Target, the ferredoxin subunit of methanesulfonate monooxygenase from Alphaproteobacteria: MTWKKVCDVGDVDVNSVKIFDVGGVNVLITNYGGGFRATPPVCPHMEEPLAESGIVANCVLTCSKHLWAWDLRTTDMIGETEKPLKFYETREEDGALFVNMVEELVYEFESGDEFDDDFFSQS

Starting binder, a 116-residue nanobody: QLQLVESGGGLVQAGGSMRLSCAASGTFDIYFMGWHRQAPGKQRELVAKIPLDFSYLDDSVKGRFTISRDNTKNTVYLQMNSLKVEDTAVYYCAADVIEEGYKRYWGQGTQVTVSS

Co-folded model of the target and the binder:
């Protein structure tokens, strides 16, 4: 069983983001008004911390550093955005939000001789 | 169909200023409005864009250009100061709509010519 409680739905205001520790993994929760999304806490562009740079409006999460943006209703990339967000599966039950923590989701960034080459081919 | 109408282009002396305007006709959920430019023989490039509550400017124009938006009129403005000859280009308004999936709309362009 990999479902874990993250927070109560009231812990994240509409149009805001907040980081929670879920089993030793930081997860960003975004309340966009139409629902919740759970993602890694950094922007896939340059590891910008979305708790600081993330702006939520009109169901869109925007990283304010280079204006990469994602429509949270559809997961579409908007404008000049070049990499998708990764999403944890979520479930809302009895006023609480749960994520399916099968494994920590991470982005691949440009690097030298890294460990497992399979990770670079997947993203 | 969303239509974008640019205005305000023309000829200006180097060191001068110019203000571009772009009005969107129609009722749409527009997330980004912005400006791109295309100089002769070059590809179209982003100059500035603005979501609802903050702005982005390309490094080549920071400190000289300002972008602003009037959401009640669905209009975006580009104030261009300290113009250089290399700012000469066709300037295109762009709007990113997110109502039923993402779609980008373009204006027809307005020429800005900076003479020395």
């Amino acid at each position: 069983m990999t479902w874990k409680k993250v927070c109560d739905v009231g812990d994240v205001d509409v149009n805001s983001v907040k980081i929670f520790d879920v089993g030793g993994v930081n997860v960003l929760i975004t309340n966009y008004g139409g629902g919740f999304r759970a993602t890694p806490p950094v922007c896939p562009h340059m590891e910008e911390p979305l708790a600081e740079s993330g702006i939520v409006a009109n169901c869109v999460l925007t990283c304010s550093k280079h204006l990469w943006a994602w429509d949270l209703r559809t997961t579409d990339m908007i404008g000049e955005t070049e990499k998708p967000l990764k999403f944890y599966e979520t479930r809302e039950e009895d006023g609480a939000l749960f994520v399916n923590m099968v494994e920590e989701l991470v982005y691949e960034f440009e690097s030298g001789d890294e460990f497992d080459d399979d990770f670079f081919s997947q993203s | 169909q969303l239509q974008l109408v640019e205005s305000g282009g023309g000829l200006v002396q180097a060191g001068g200023s110019m203000r571009l305007s772009c009005a969107a006709s129609g009722t749409f959920d527009i997330y980004f409005m912005g400006w791109h430019r295309q100089a002769p023989g070059k590809q179209r490039e982003l100059v500035a864009k603005i979501p609802l509550d903050f702005s982005y400017l390309d490094d080549s124009v920071k400190g000289r250009f300002t972008i602003s938006r009037d959401n009640t009129k669905n209009t975006v403005y580009l104030q261009m100061n300290s113009l250089k000859v290399e700012d000469t280009a066709v300037y295109y308004c762009a709007a990113d709509v997110i109502e039923e999936g993402y779609k980008r709309y373009w204006g027809q362009g307005t020429q800005v010519t900076v003479s020395s």

The target site comprised strand residues, including I55, V60, T62, L67 and A69, and loop residues, including N58, R73, I78 and E80. Numbering is sequential along each chain and follows no antibody scheme. Nothing was assayed, and all structures and effects on binding were computed predictions. Each trial applied its swaps to the best design so far, called the reference, and was compared with it.

In trial 1, under P to L at position 51 (CDR2) and Y to I at position 102 (CDR3), predicted affinity rose sharply. P51 had rested against target L67, whereas L51 met T62. I102 kept the tyrosine's contact with target I78 but lost its hydrogen bond to the G79 backbone. Elsewhere, the backbone of binder E100 bonded to target R73, and binder F54 left target L67. Aliphatic side chains may have fitted this largely nonpolar surface better, although neither swap was tested alone. Both were carried forward.

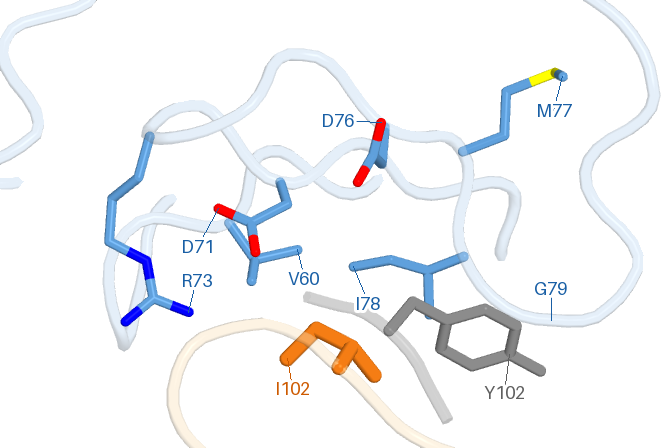
Y to I at position 102 near target V60, I78 and G79, with the old side chain gray, the new one orange and target residues blue. The close-ups each come from a single predicted structure, whose polar contacts are dashed; the text follows the consensus of the predictions, so the two can differ.

What trial 2 did, with Y to I at position 31 (CDR1) and F to Y at position 54 (CDR2), was leave predicted binding about as it was. Y31 had contacted target N58 and V60 and hydrogen-bonded to T62, while I31 only grazed V60. Y54 retained target I55 and S64. The contacts did not explain why the losses cost so little. The reference stood.

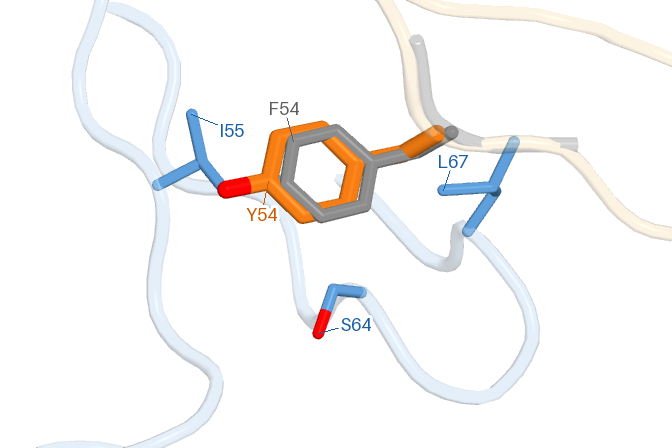
F to Y at position 54, beside target I55, S64 and L67.

Trial 3 tested Y to Q at position 56 (CDR2) and R to N at position 104 (CDR3), which worsened modelled binding. Y56 had lain against target H66 and L67, but Q56 merely brushed S64 and L67. Neutral N104 lost the salt bridge to target E80. The binder also shifted, gaining hydrogen bonds to target N58 while its F32 left target T62, A69 and I78. Either original residue may have helped anchor the pose.

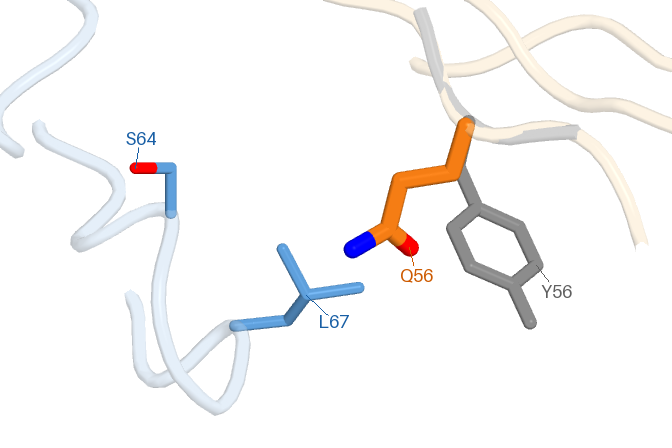
Y to Q at position 56 near target S64 and L67, with the old binder laid onto the new pose.

Trial 4, Y to W at position 31 with F to Y at position 54, gave a far worse predicted binder. W31 kept the tyrosine's contacts and added target A57, and Y54 stayed on target I55 and S64, so the contacts offered no explanation. Because trial 2 had tolerated Y54, the bulky tryptophan was the likelier cause.

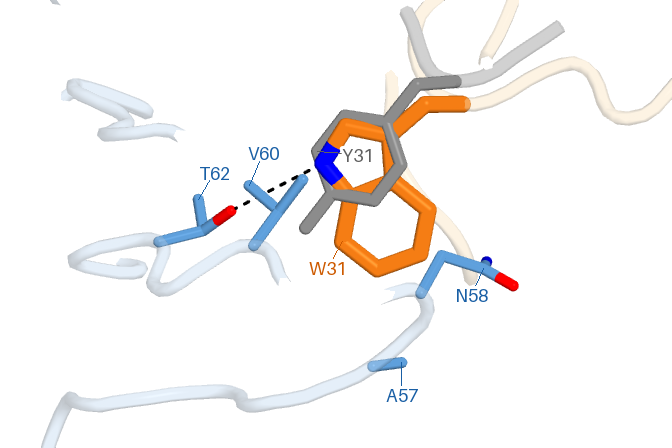
Y to W at position 31, beside target A57, N58, V60 and T62.

In trial 5, under K to W at position 49 (CDR2) and D to F at position 96 (CDR3), computed affinity fell steeply. K49 had packed against target L67 and E80, hydrogen-bonding to the backbone of the former and forming a salt bridge with the latter. D96 had only skimmed target I78 and G79. The variant could not be placed reliably, perhaps because tryptophan lacked the charge to pair with target E80.

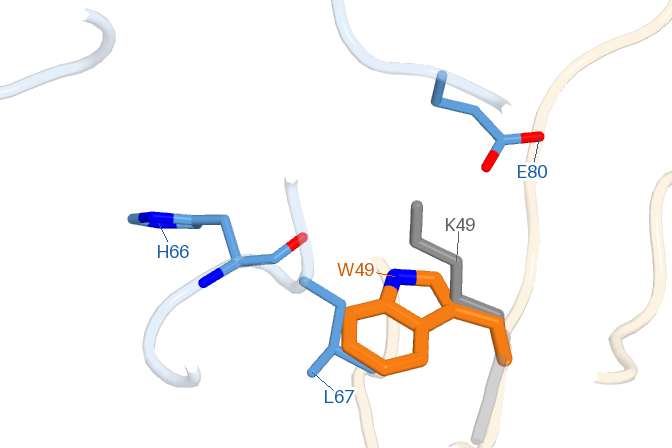
K to W at position 49 near target H66, L67 and E80, with the variant laid onto the reference pose.

The effect of trial 6, Y to D at position 31 and F to I at position 32 (CDR1), was to reduce predicted binding. D31 lost target N58 and T62 and scarcely reached V60. F32 had spanned target T62, L67, A69 and I78, whereas I32 made only glancing contact with L67 and A69. The smaller side chains probably left this patch poorly covered, and a new backbone hydrogen bond from binder E99 to target R73 did not compensate.

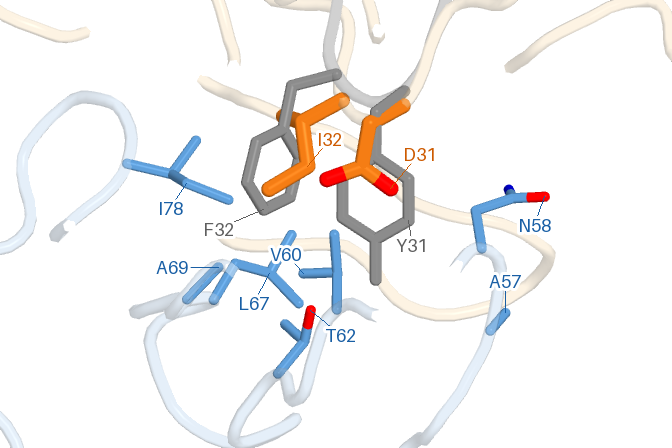
Y to D at position 31 and F to I at position 32, near target V60, T62, L67 and A69.

Trial 7 examined K to V at position 49 and S to F at position 55 (CDR2), which greatly weakened expected binding. No dependable pose emerged. Valine could supply neither the lysine's salt bridge to target E80 nor its hydrogen bond to L67. A large ring replacing S55, which had lightly touched target L67, may also have crowded the interface.

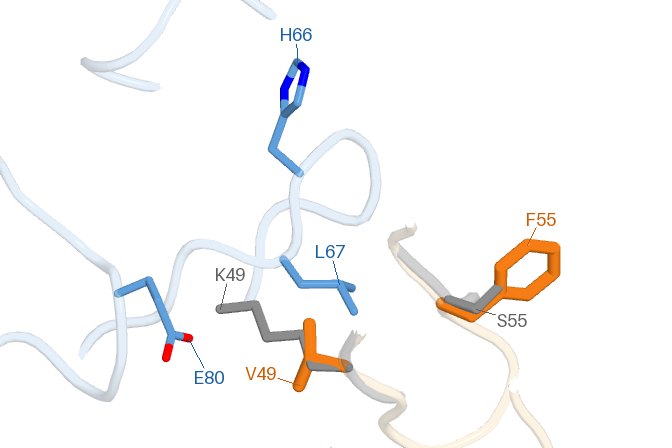
K to V at position 49 and S to F at position 55 near target H66, L67 and E80, with the variant laid onto the reference pose.

Trial 8, E to D at position 99 (CDR3) with R to K at position 104, brought essentially no change in predicted binding. K104 preserved the salt bridge to target E80, suggesting that either positive side chain could serve. Target R73 lost its faint contact with binder position 99 and its bond to the binder's E100 backbone, while binder D96 came close to the like charge of target E80. Neither swap was kept.

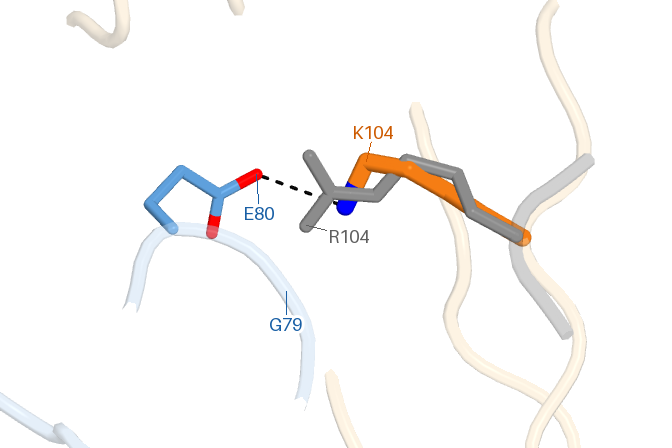
R to K at position 104, beside target G79 and E80.

In trial 9, under F to Y at position 54 and Y to K at position 56, modelled affinity dropped heavily. The original rings had covered target I55, S64, H66 and L67, but the variant's placement was uncertain. Given the tolerance of Y54 in trial 2, losing the aromatic surface at position 56 was the more plausible cause.

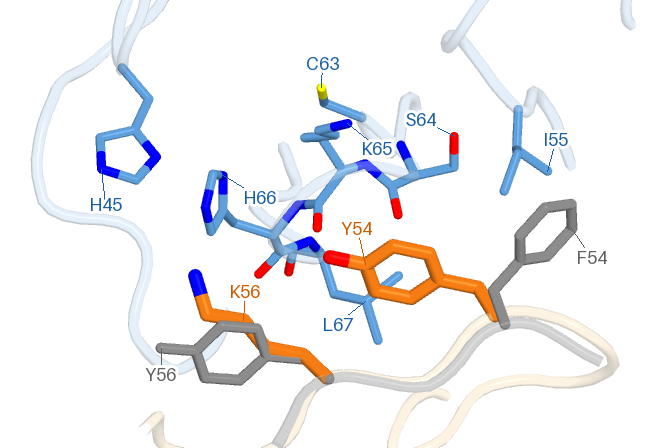
F to Y at position 54 and Y to K at position 56 near target I55, S64, H66 and L67, with the variant laid onto the reference pose.

What trial 10 did, with Y to F at position 31 and F to Y at position 54, was leave computed binding roughly level. Lacking a hydroxyl, F31 lost the hydrogen bond to target T62, but it kept N58 and V60 and added A57. Y54 again met target I55 and S64. The hydrogen bond thus appeared dispensable, and the reference remained.

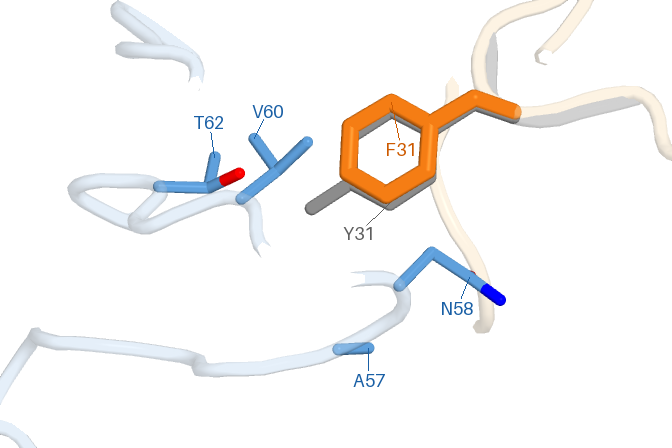
Y to F at position 31 near target A57, N58, V60 and T62, with the old binder laid onto the new pose.

Trial 11 tested Y to E at position 31 and F to W at position 54, which severely worsened predicted binding. The complex had no trustworthy pose. A carboxylate may have been unfavorable beside nonpolar target V60, or tryptophan too large for the phenylalanine's place against target I55 and S64.

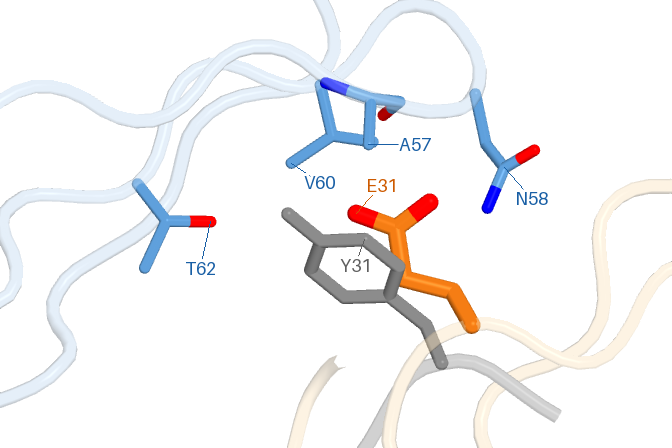
Y to E at position 31, with target A57, N58, V60 and T62.

Trial 12, S to G at position 55 with I to E at position 98 (CDR3), gave a binder of similar predicted strength. G55, like serine, only brushed target L67. Position 98 traded packing against target N58 for a salt bridge to R73, which lost its bond to the binder's E100 backbone. Other gains included a hydrogen bond from binder D29 to target N58. The changes may have offset one another, and the swaps were dropped.

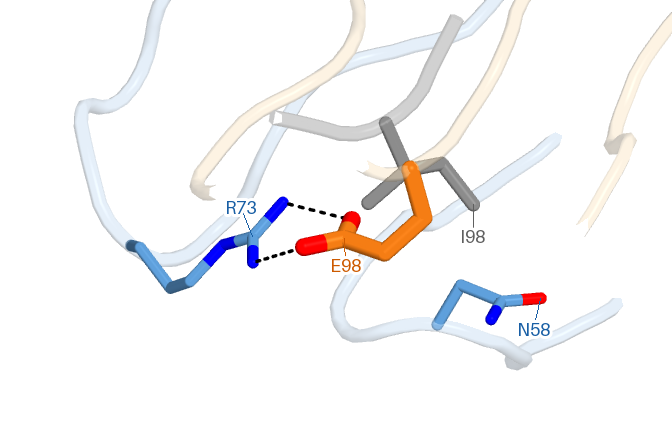
I to E at position 98, beside target N58 and R73.

In trial 13, under F to W at position 32 and L to Y at position 51, expected affinity declined sharply. W32 kept target L67, A69 and I78 but lost T62, which Y51 contacted as leucine had. So small a change in contacts did not explain the result, though two enlarged side chains may have competed for room.

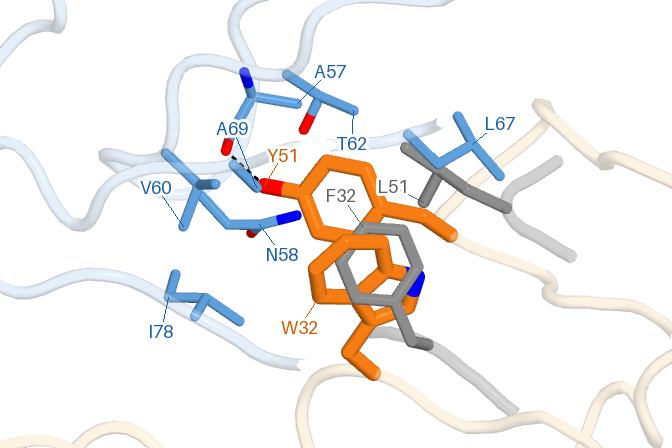
F to W at position 32 and L to Y at position 51, near target T62, L67, A69 and I78.

The effect of trial 14, K to L at position 49 and I to V at position 102, was to reduce modelled binding greatly. No reliable pose was found. Leucine could not reproduce the lysine's polar bonds to target L67 and E80, and valine shortened a side chain that had reached target I78. All three variants lacking K49 fared alike, implicating the lysine, although each carried a second swap.

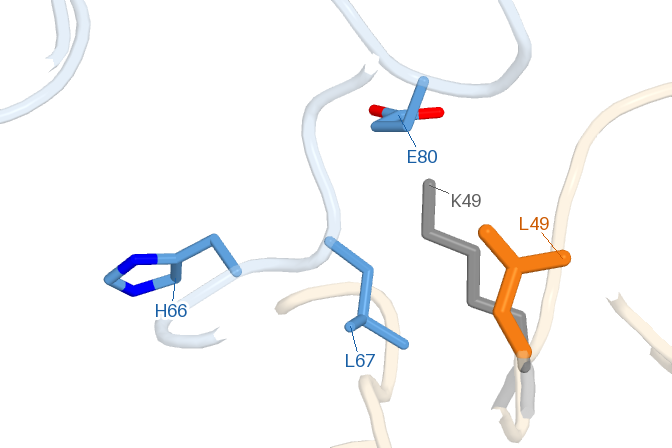
K to L at position 49, with target H66, L67 and E80.

Trial 15 examined Y to H at position 31 and I to V at position 98, which improved predicted binding. H31 kept the packing against target V60 and the hydrogen bond to T62, and now also hydrogen-bonded to N58. V98 stayed against target N58. Binder L51 gained target I55, binder I102 gained target V60, and the binder's E99 backbone bonded to target R73. A compact ring with two nitrogens plausibly suited the two polar partners, but the swaps were not separated. Both entered the reference.

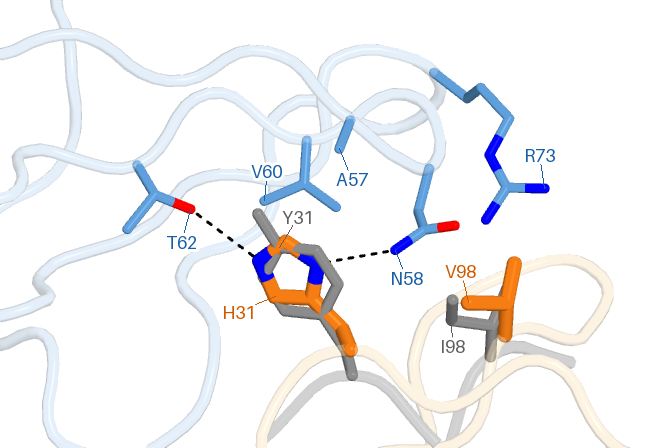
Y to H at position 31 and I to V at position 98, near target N58, V60, T62 and R73.

Trial 16, F to Y at position 32 with E to D at position 100 (CDR3), gave a much poorer predicted binder. Y32 held target L67, A69 and I78 and added a hydrogen bond to the L67 backbone, but lost T62. D100 lost the backbone bond to target R73 and only grazed it. Burying a hydroxyl may have cost more than its bond returned, or the CDR3 loop may have loosened.

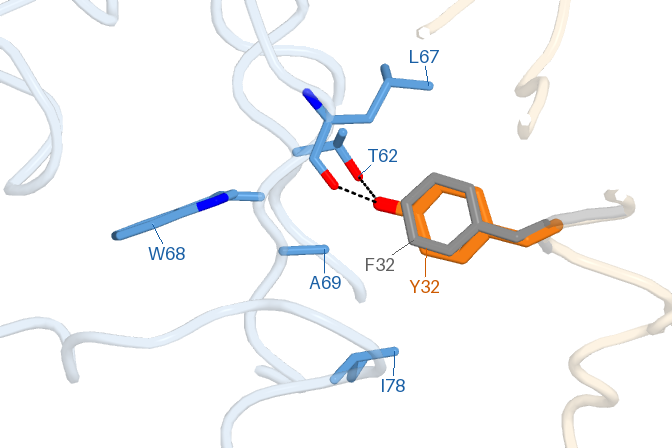
F to Y at position 32 near target T62, L67, A69 and I78, with the old binder laid onto the new pose.

The best design came from trial 15, carried H31, L51, V98 and I102, and was predicted to bind far better than the start, with a confidently modelled interface: QLQLVESGGGLVQAGGSMRLSCAASGTFDIHFMGWHRQAPGKQRELVAKILLDFSYLDDSVKGRFTISRDNTKNTVYLQMNSLKVEDTAVYYCAADVVEEGIKRYWGQGTQVTVSS

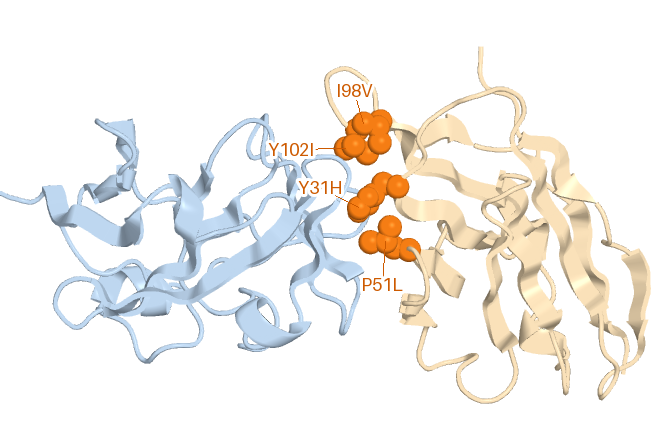
The final complex, with the target pale blue, the binder pale orange and side chains differing from the start as orange spheres.

Overall, the predictions favored a closely fitted nonpolar core: binder F32 over target T62, L67, A69 and I78, F or Y at position 54 against target I55 and S64, and Y56 against target H66 and L67. Aliphatic L51, V98 and I102 extended this packing, while H31 bridged target N58 and T62. Target E80 was best met by K49, which also bonded to the target's L67 backbone, and by R or K at position 104. Target R73 was served by the CDR3 backbone. The changes to avoid, all inferred from paired swaps, were replacing K49 or F32, removing the ring at 56 or the charge at 104, and placing tryptophan or an acidic residue at 31.